# Nanobody design against a VapC family toxin

The target is a type II toxin-antitoxin system VapC family toxin from Candidatus Planktophila versatilis.

Target sequence: MLLDSSVLIAILNPEDKHHQIAVDSFSESHRYQFSALSITEVLPAAFKAGTSQAVMGKLLQIATEIIALDSQIAELAASIRVSQGLKTPDAIISASATQTKAQLWTLDAKLAKAHKGARLLA

Starting nanobody, numbered sequentially: EVQLVESGGGLVQPGGSLRLSCAASGVTFSTIQMGWFRQAPGKGREFVATHSRFASPDRTNYADSVKGRFTISRDNAGNSVYLQMNSLRAEDTAVYYCLFAQYLTDNHPRIRVYWGQGTQVTVSS

Modelled complex:
């Protein structure tokens, strides 16, 4: 499974309204991935709080692979922006899941509707 | 397949020293980061130290709680990482885990993360 930034934020933040759903959906018997873009979306708050190393450690415990943005994923993301009307971050995440043949998990209903086969956790 | 084996844990008195080792098998020179994390009973796993090969010289980072007392190093020939722990305190008691991050391009570019099974460090009188 490839985890959208919304799912990562929900897992990492006990005060997130979707925290329990995200944690309950998680199984150690599955392999999880996320896009390197999600680091850019998750870590700014941690840098401001001086906790970036701790939060990065938690991200590394959640997933076994971090998917880089290469030119093939970027080209596919550009196509998805046009066909699905997604903003760049969501298009990159959708393209990453497509390219790695992983099921996309998200808490964002718009992304779940746009990406066929996505799992909306809430 | 990459396998990580930690060793060097044990029981030590406050103010004592230990040297942890982590040996990796199945790893290539594409290993870009090595590190140590620890988990005390009833707490989450927390960052201790990292050694990165992205910069010249190699970059090291430490948690504030261990800075000046702990030193991370690596053996280039053996794909091993070490944690020298000096001036140990009761709050350093935890299971210590090593981490390796490997850059892979055999399919699509990605970083794969491996964790060891852990070694117990106990600091007690």

All structures and outcomes here were computed, with each verdict resting on a predicted interface score rather than an experiment.

## CDR3 along the target's strand

Trial 1 changed the binder's I to L at position 111 and V to N at position 113, and underperformed the starting design in silico. I111 had formed a backbone hydrogen bond with target I66, while V113 formed one with target T64 and rested against L60. The mutant could not be placed reliably. A polar amide may suit L60 poorly, but the two mutations were not separated.

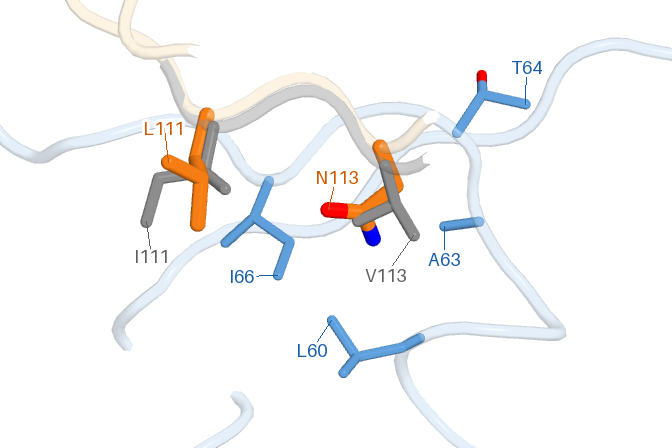
I to L at 111 and V to N at 113 near target L60, T64 and I66, with old side chains gray, new ones orange and target residues blue. These views use one predicted model apiece and draw its polar contacts as dashes; only those that persist from model to model count as bonds in the text.

Trial 2, H to T at position 108 and R to D at position 112, was far inferior by the score. H108 had lain against target I67 and T100, and R112 had formed a salt bridge with target E65. No dependable pose emerged, perhaps because aspartate would repel E65, or because threonine offers less surface than a ring.

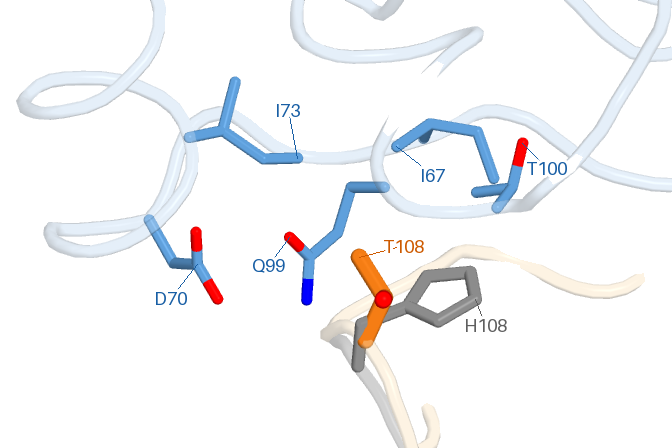
H to T at 108, with target I67, D70 and T100.

With R to Y at position 110 alone, trial 3 made the modelled interface deteriorate sharply. R110 had paired with target E65 and touched I67. Tyrosine lacks arginine's charge and flexibility, which may explain why the binding mode became uncertain.

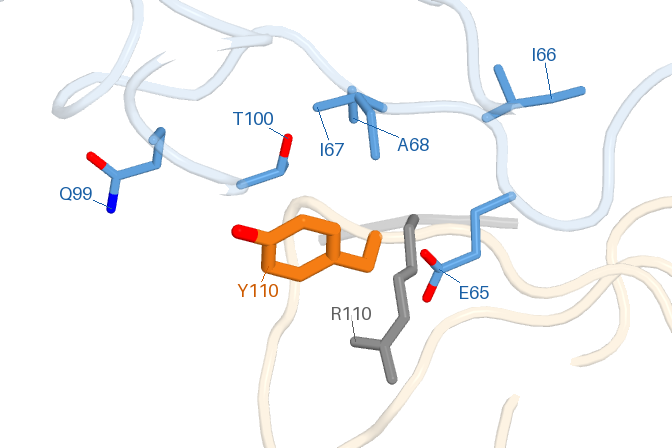
R to Y at 110, with target E65, I66 and I67.

Trial 4 combined L to K at position 99 with V to N at position 113 and was predicted to be very harmful. Both original side chains had met target L60, and the mutant found no convincing placement. Surrounding that leucine with a charge and an amide probably spoiled a hydrophobic patch. The starting design remained the baseline.

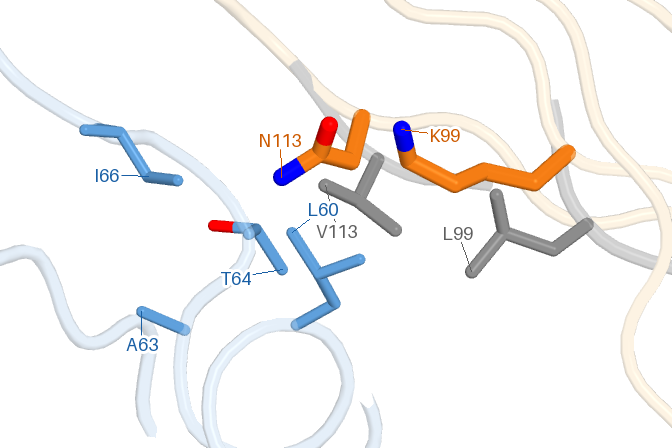
L to K at 99 and V to N at 113, with target L60, T64 and I66.

## Positions 108 and 109, with CDR1 and CDR2

In trial 5, F to G at position 29 and H to Y at position 108 together improved the modelled interface. Position 29, in CDR1, made no consistent target contact either way. Y108 kept histidine's contacts with target I67 and T100 and added hydrogen bonds to target Q33 and E65, while binder P109 gained contact with target A68. The longer reach of tyrosine offers an explanation, though G29 may have contributed. Both mutations entered the baseline.

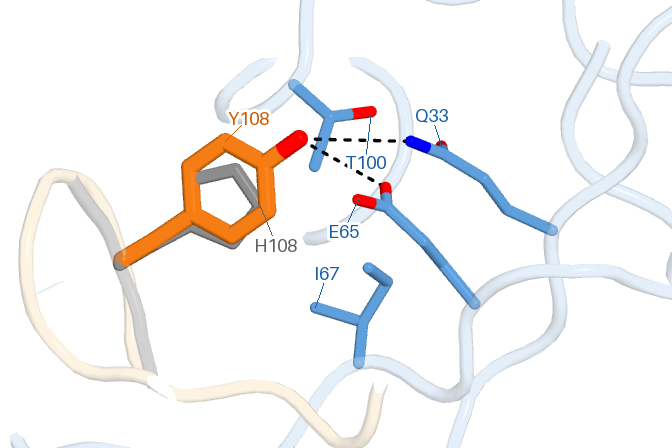
H to Y at 108, with target Q33, E65, I67 and T100.

Trial 6, T to Y at position 50 and P to M at position 109, was predicted to diminish binding greatly. T50, in CDR2, had only grazed target Q53. P109 had sat against target A68 and D70, with a backbone hydrogen bond to A68. The mutant's pose was too uncertain to interpret.

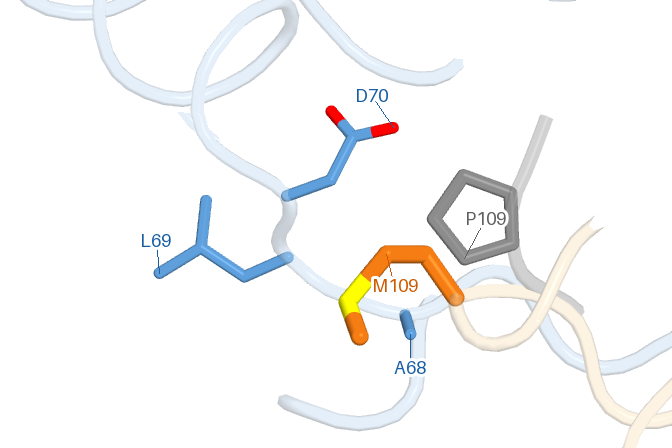
P to M at 109, with target A68, L69 and D70.

Trial 7 tried T to H at position 50 and P to Y at position 109, and also fell far below the baseline in silico. Again no reliable pose replaced the contacts with target Q53, A68 and D70. Both trials enlarged both residues, so crowding at either site is plausible.

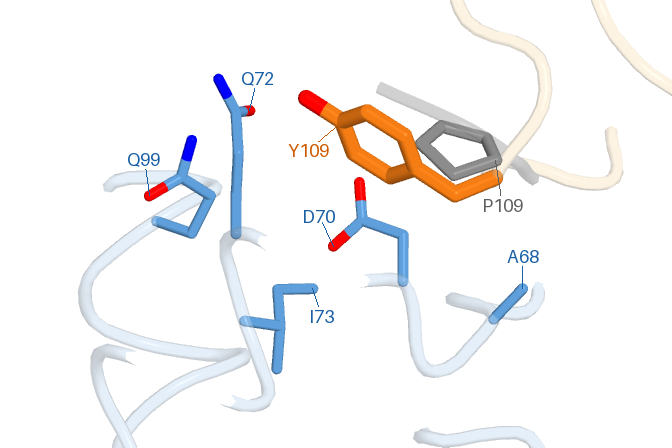
P to Y at 109, with target A68, D70 and I73.

Y to D at position 108 and P to V at position 109, in trial 8, were predicted to be harmless as a pair, scoring about level with the baseline. D108 lost tyrosine's contacts, and binder R110 lost its salt bridge to target E65. However, V109 kept the backbone bond, touched target I67 and I73 as well as A68 and D70, and binder I111 gained contact with target I66. The extra hydrophobic contact may have offset the losses. Proline was evidently replaceable here, but the pair was not kept.

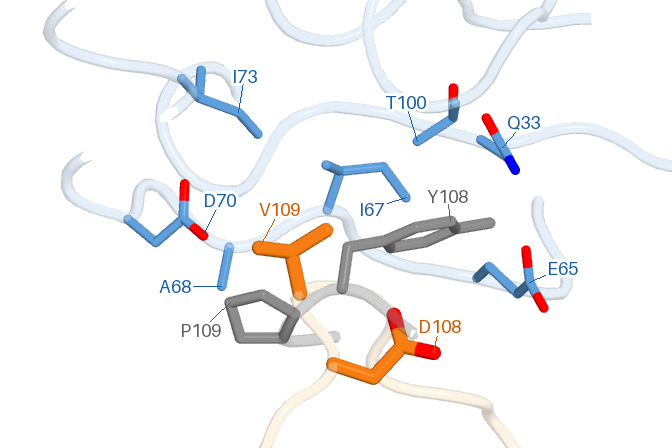
Y to D at 108 and P to V at 109, with target E65, I67, A68 and I73.

Trial 9, Y to H at position 108 and I to F at position 111, was inferior by the score. Histidine still touched target I67 and T100 but lacked the hydrogen bonds to target Q33 and E65. F111 held its backbone bond to target I66 and added side-chain contact there. Elsewhere, binder R45 lost a backbone hydrogen bond with target Q61, and P109 its side-chain contact with target A68. Either mutation could have been responsible.

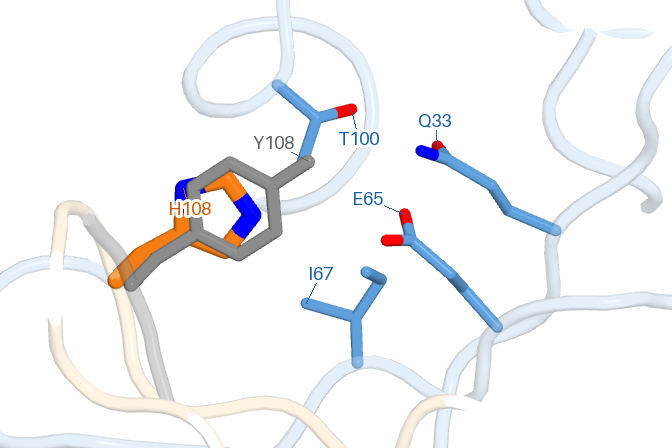
Y to H at 108, with target Q33, E65, I67 and T100.

Trial 10 made only Y to F at position 108, and the modelled interface deteriorated. The ring stayed against target I67 and T100, but the bonds to target Q33 and E65 disappeared, as did a like-charge approach between binder R112 and target R31. Since only a hydroxyl was removed, its hydrogen bonds very likely mattered in this baseline.

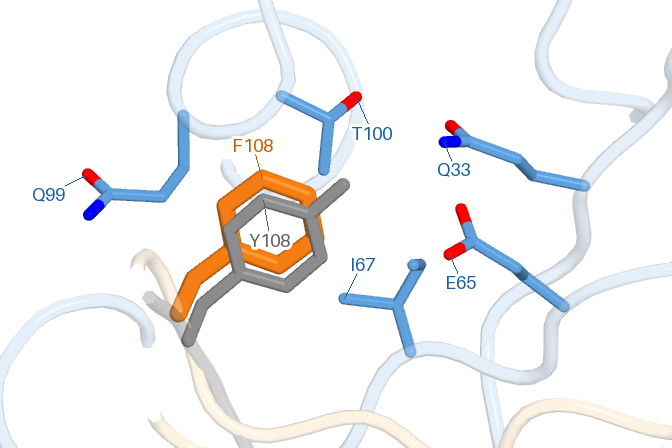
Y to F at 108, with target Q33, E65, I67 and T100.

## The patch around target L60 and I66, and CDR1

Trial 11, I to L at position 111 and V to L at position 113, outperformed the baseline in silico. Both backbone bonds survived. L111 added contact with target I66, and L113 reached T64 and I66 as well as L60, although binder L99 lost touch with L60. The leucines seemed to cover this largely hydrophobic surface more fully, and both were carried forward. Because L111 also appeared in trial 1, suspicion for that result shifted to N113.

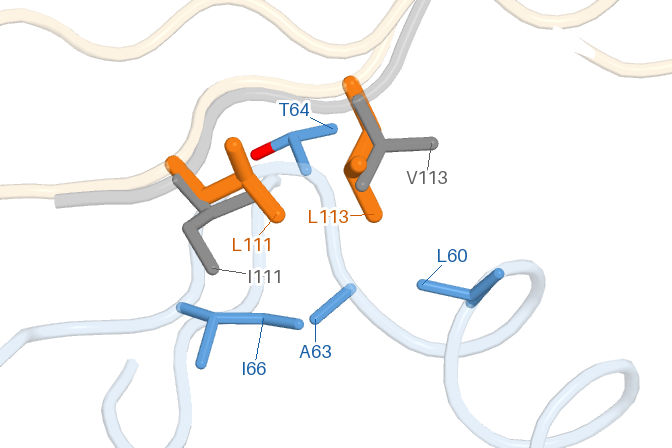
I to L at 111 and V to L at 113, with target L60, T64 and I66.

In trial 12, Q to I at the binder's position 33 was predicted to boost binding and joined the baseline. Neither side chain contacted the target consistently. Binder F37 gained contact with target Q61, and L99 returned to target L60 as binder W115 left it. The effect was presumably indirect, and the contacts do not settle its cause.

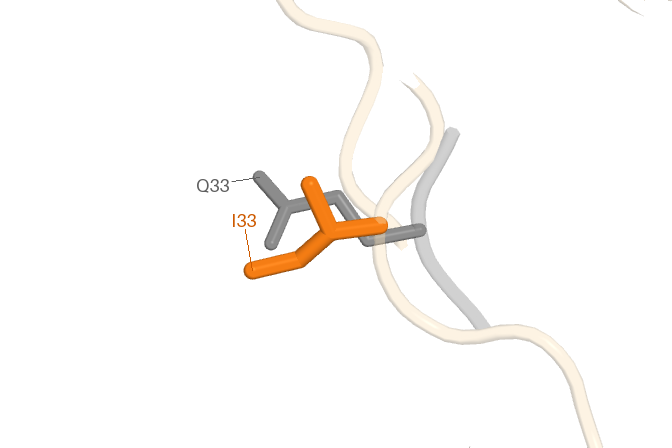
Q to I at binder position 33, with no target residue close enough to draw.

Trial 13 paired L to I at position 104 with L to N at position 113 and was predicted to be harmful. Position 104 stayed off the interface. N113 kept the backbone bond to target T64 and hydrogen-bonded to the backbone of L60 and A63, but gave up leucine's nonpolar contacts. Binder Y108 also lost its bonds to target Q33 and E65. The new polar bonds apparently did not make up for these losses, though I104 was not tested alone.

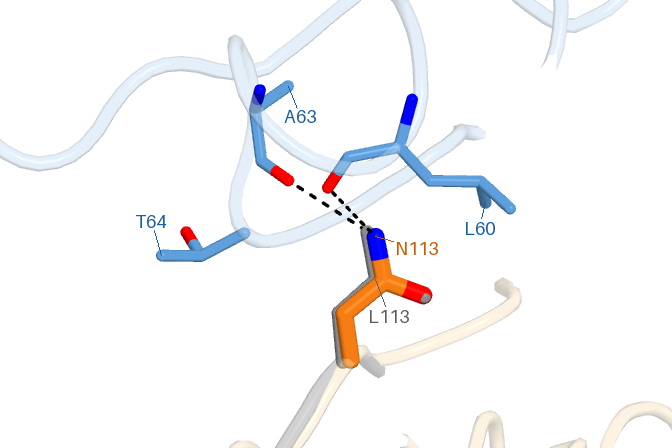
L to N at 113, with target L60, A63 and T64.

## Both ends of the CDR3 contact strip

Y to K at position 108 and R to D at position 110, in trial 14, proved far inferior by the score. K108 traded tyrosine's contacts for a salt bridge with target D70. D110 still touched target I67 and bonded to the backbone of A68, but lost the salt bridge to E65. Binder P109 lost its backbone bond to A68 and its contact with D70, and L111 its side-chain contact with target I66. Unlike trial 8, this pair disturbed the backbone pairing, which may explain its greater cost.

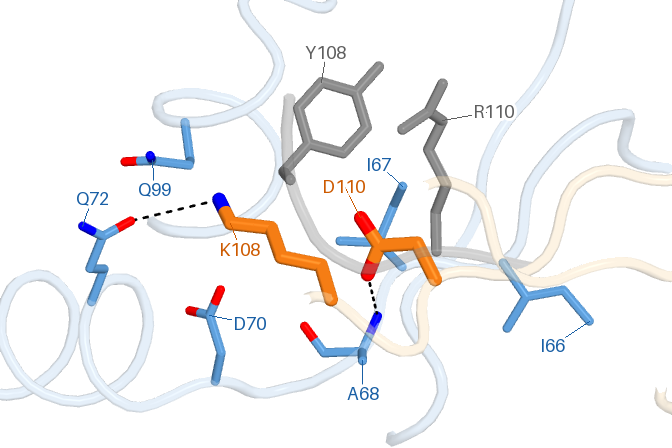
Y to K at 108 and R to D at 110 near target I67, A68 and D70, with the old binder laid onto the new pose.

Trial 15, L to Y at position 113, underperformed badly in silico. Tyrosine kept leucine's contacts, added target A63 and I66, and hydrogen-bonded to the backbone of L60 and A63. Binder W115 regained target L60, but framework residues F37 and R45 lost interactions with target Q61, and binder N61 with target Q53. The bulky ring probably won its local contacts by shifting the framework.

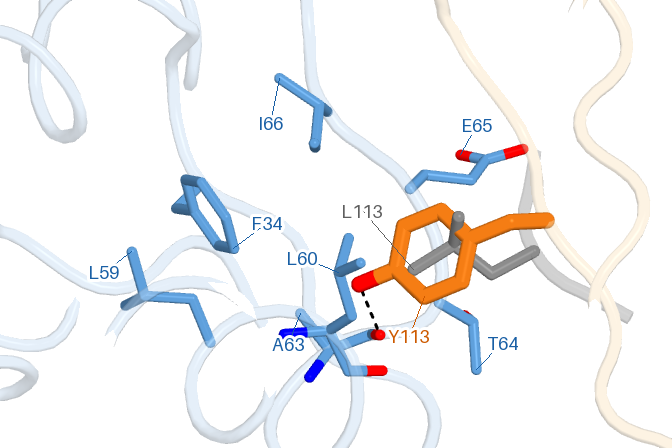
L to Y at 113, with target L60, A63, T64 and I66.

## CDR2

Trial 16, S to L at position 52, left the score essentially unchanged. Neither residue engaged the target, so the added hydrophobic surface had no evident partner, and the baseline stood.

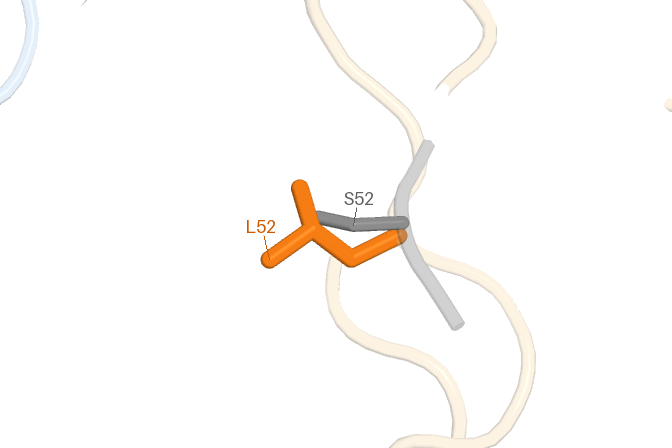
S to L at 52, with no target residue close enough to draw.

D to E at position 58, in trial 17, was predicted to be harmless but brought no gain and was not kept. The longer side chain retained its charge and, like aspartate, made no lasting target contact.

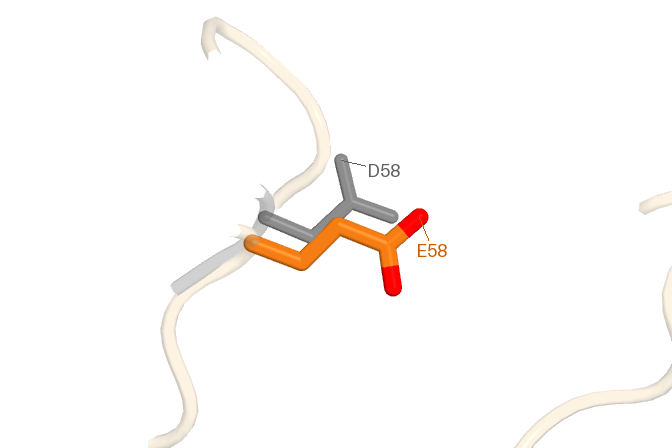
D to E at 58, with no target residue close enough to draw.

## What the target favors

The best design came from trial 12, carrying G29, I33, Y108, L111 and L113. It was far superior to the start by the score, with a confidently predicted interface.

Final sequence: EVQLVESGGGLVQPGGSLRLSCAASGVTGSTIIMGWFRQAPGKGREFVATHSRFASPDRTNYADSVKGRFTISRDNAGNSVYLQMNSLRAEDTAVYYCLFAQYLTDNYPRLRLYWGQGTQVTVSS

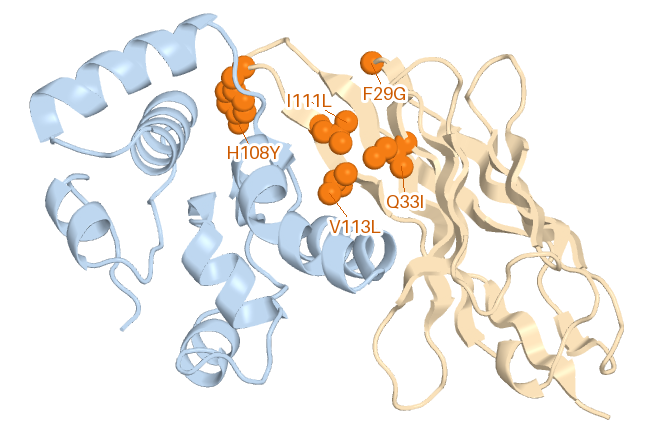
The final complex, with the target pale blue, the binder pale orange and side chains that differ from the start as orange spheres.

The predictions favor a CDR3 that runs alongside the target's strand, with backbone bonds from binder positions 109, 111 and 113 to target A68, I66 and T64. They favor leucines at 111 and 113 against target I66 and L60, supported by L99, and arginines at 110 and 112 beside target E65. At 108 they prefer tyrosine, with its ring on target I67 and T100 and its hydroxyl reaching Q33 and E65. Position 109 suited compact proline, or valine when paired with D108. Binder I33 helped without direct contact.

The binder's framework should stay seated, with F37, R45, F47, N61 and W115 covering target Q53, G57 and Q61. The predictions disfavor tyrosine at 110 or 113 and phenylalanine at 108. From paired mutations, they also caution against asparagine at 113, lysine at 99, aspartate at 110 or 112, and enlarging 50 and 109 together.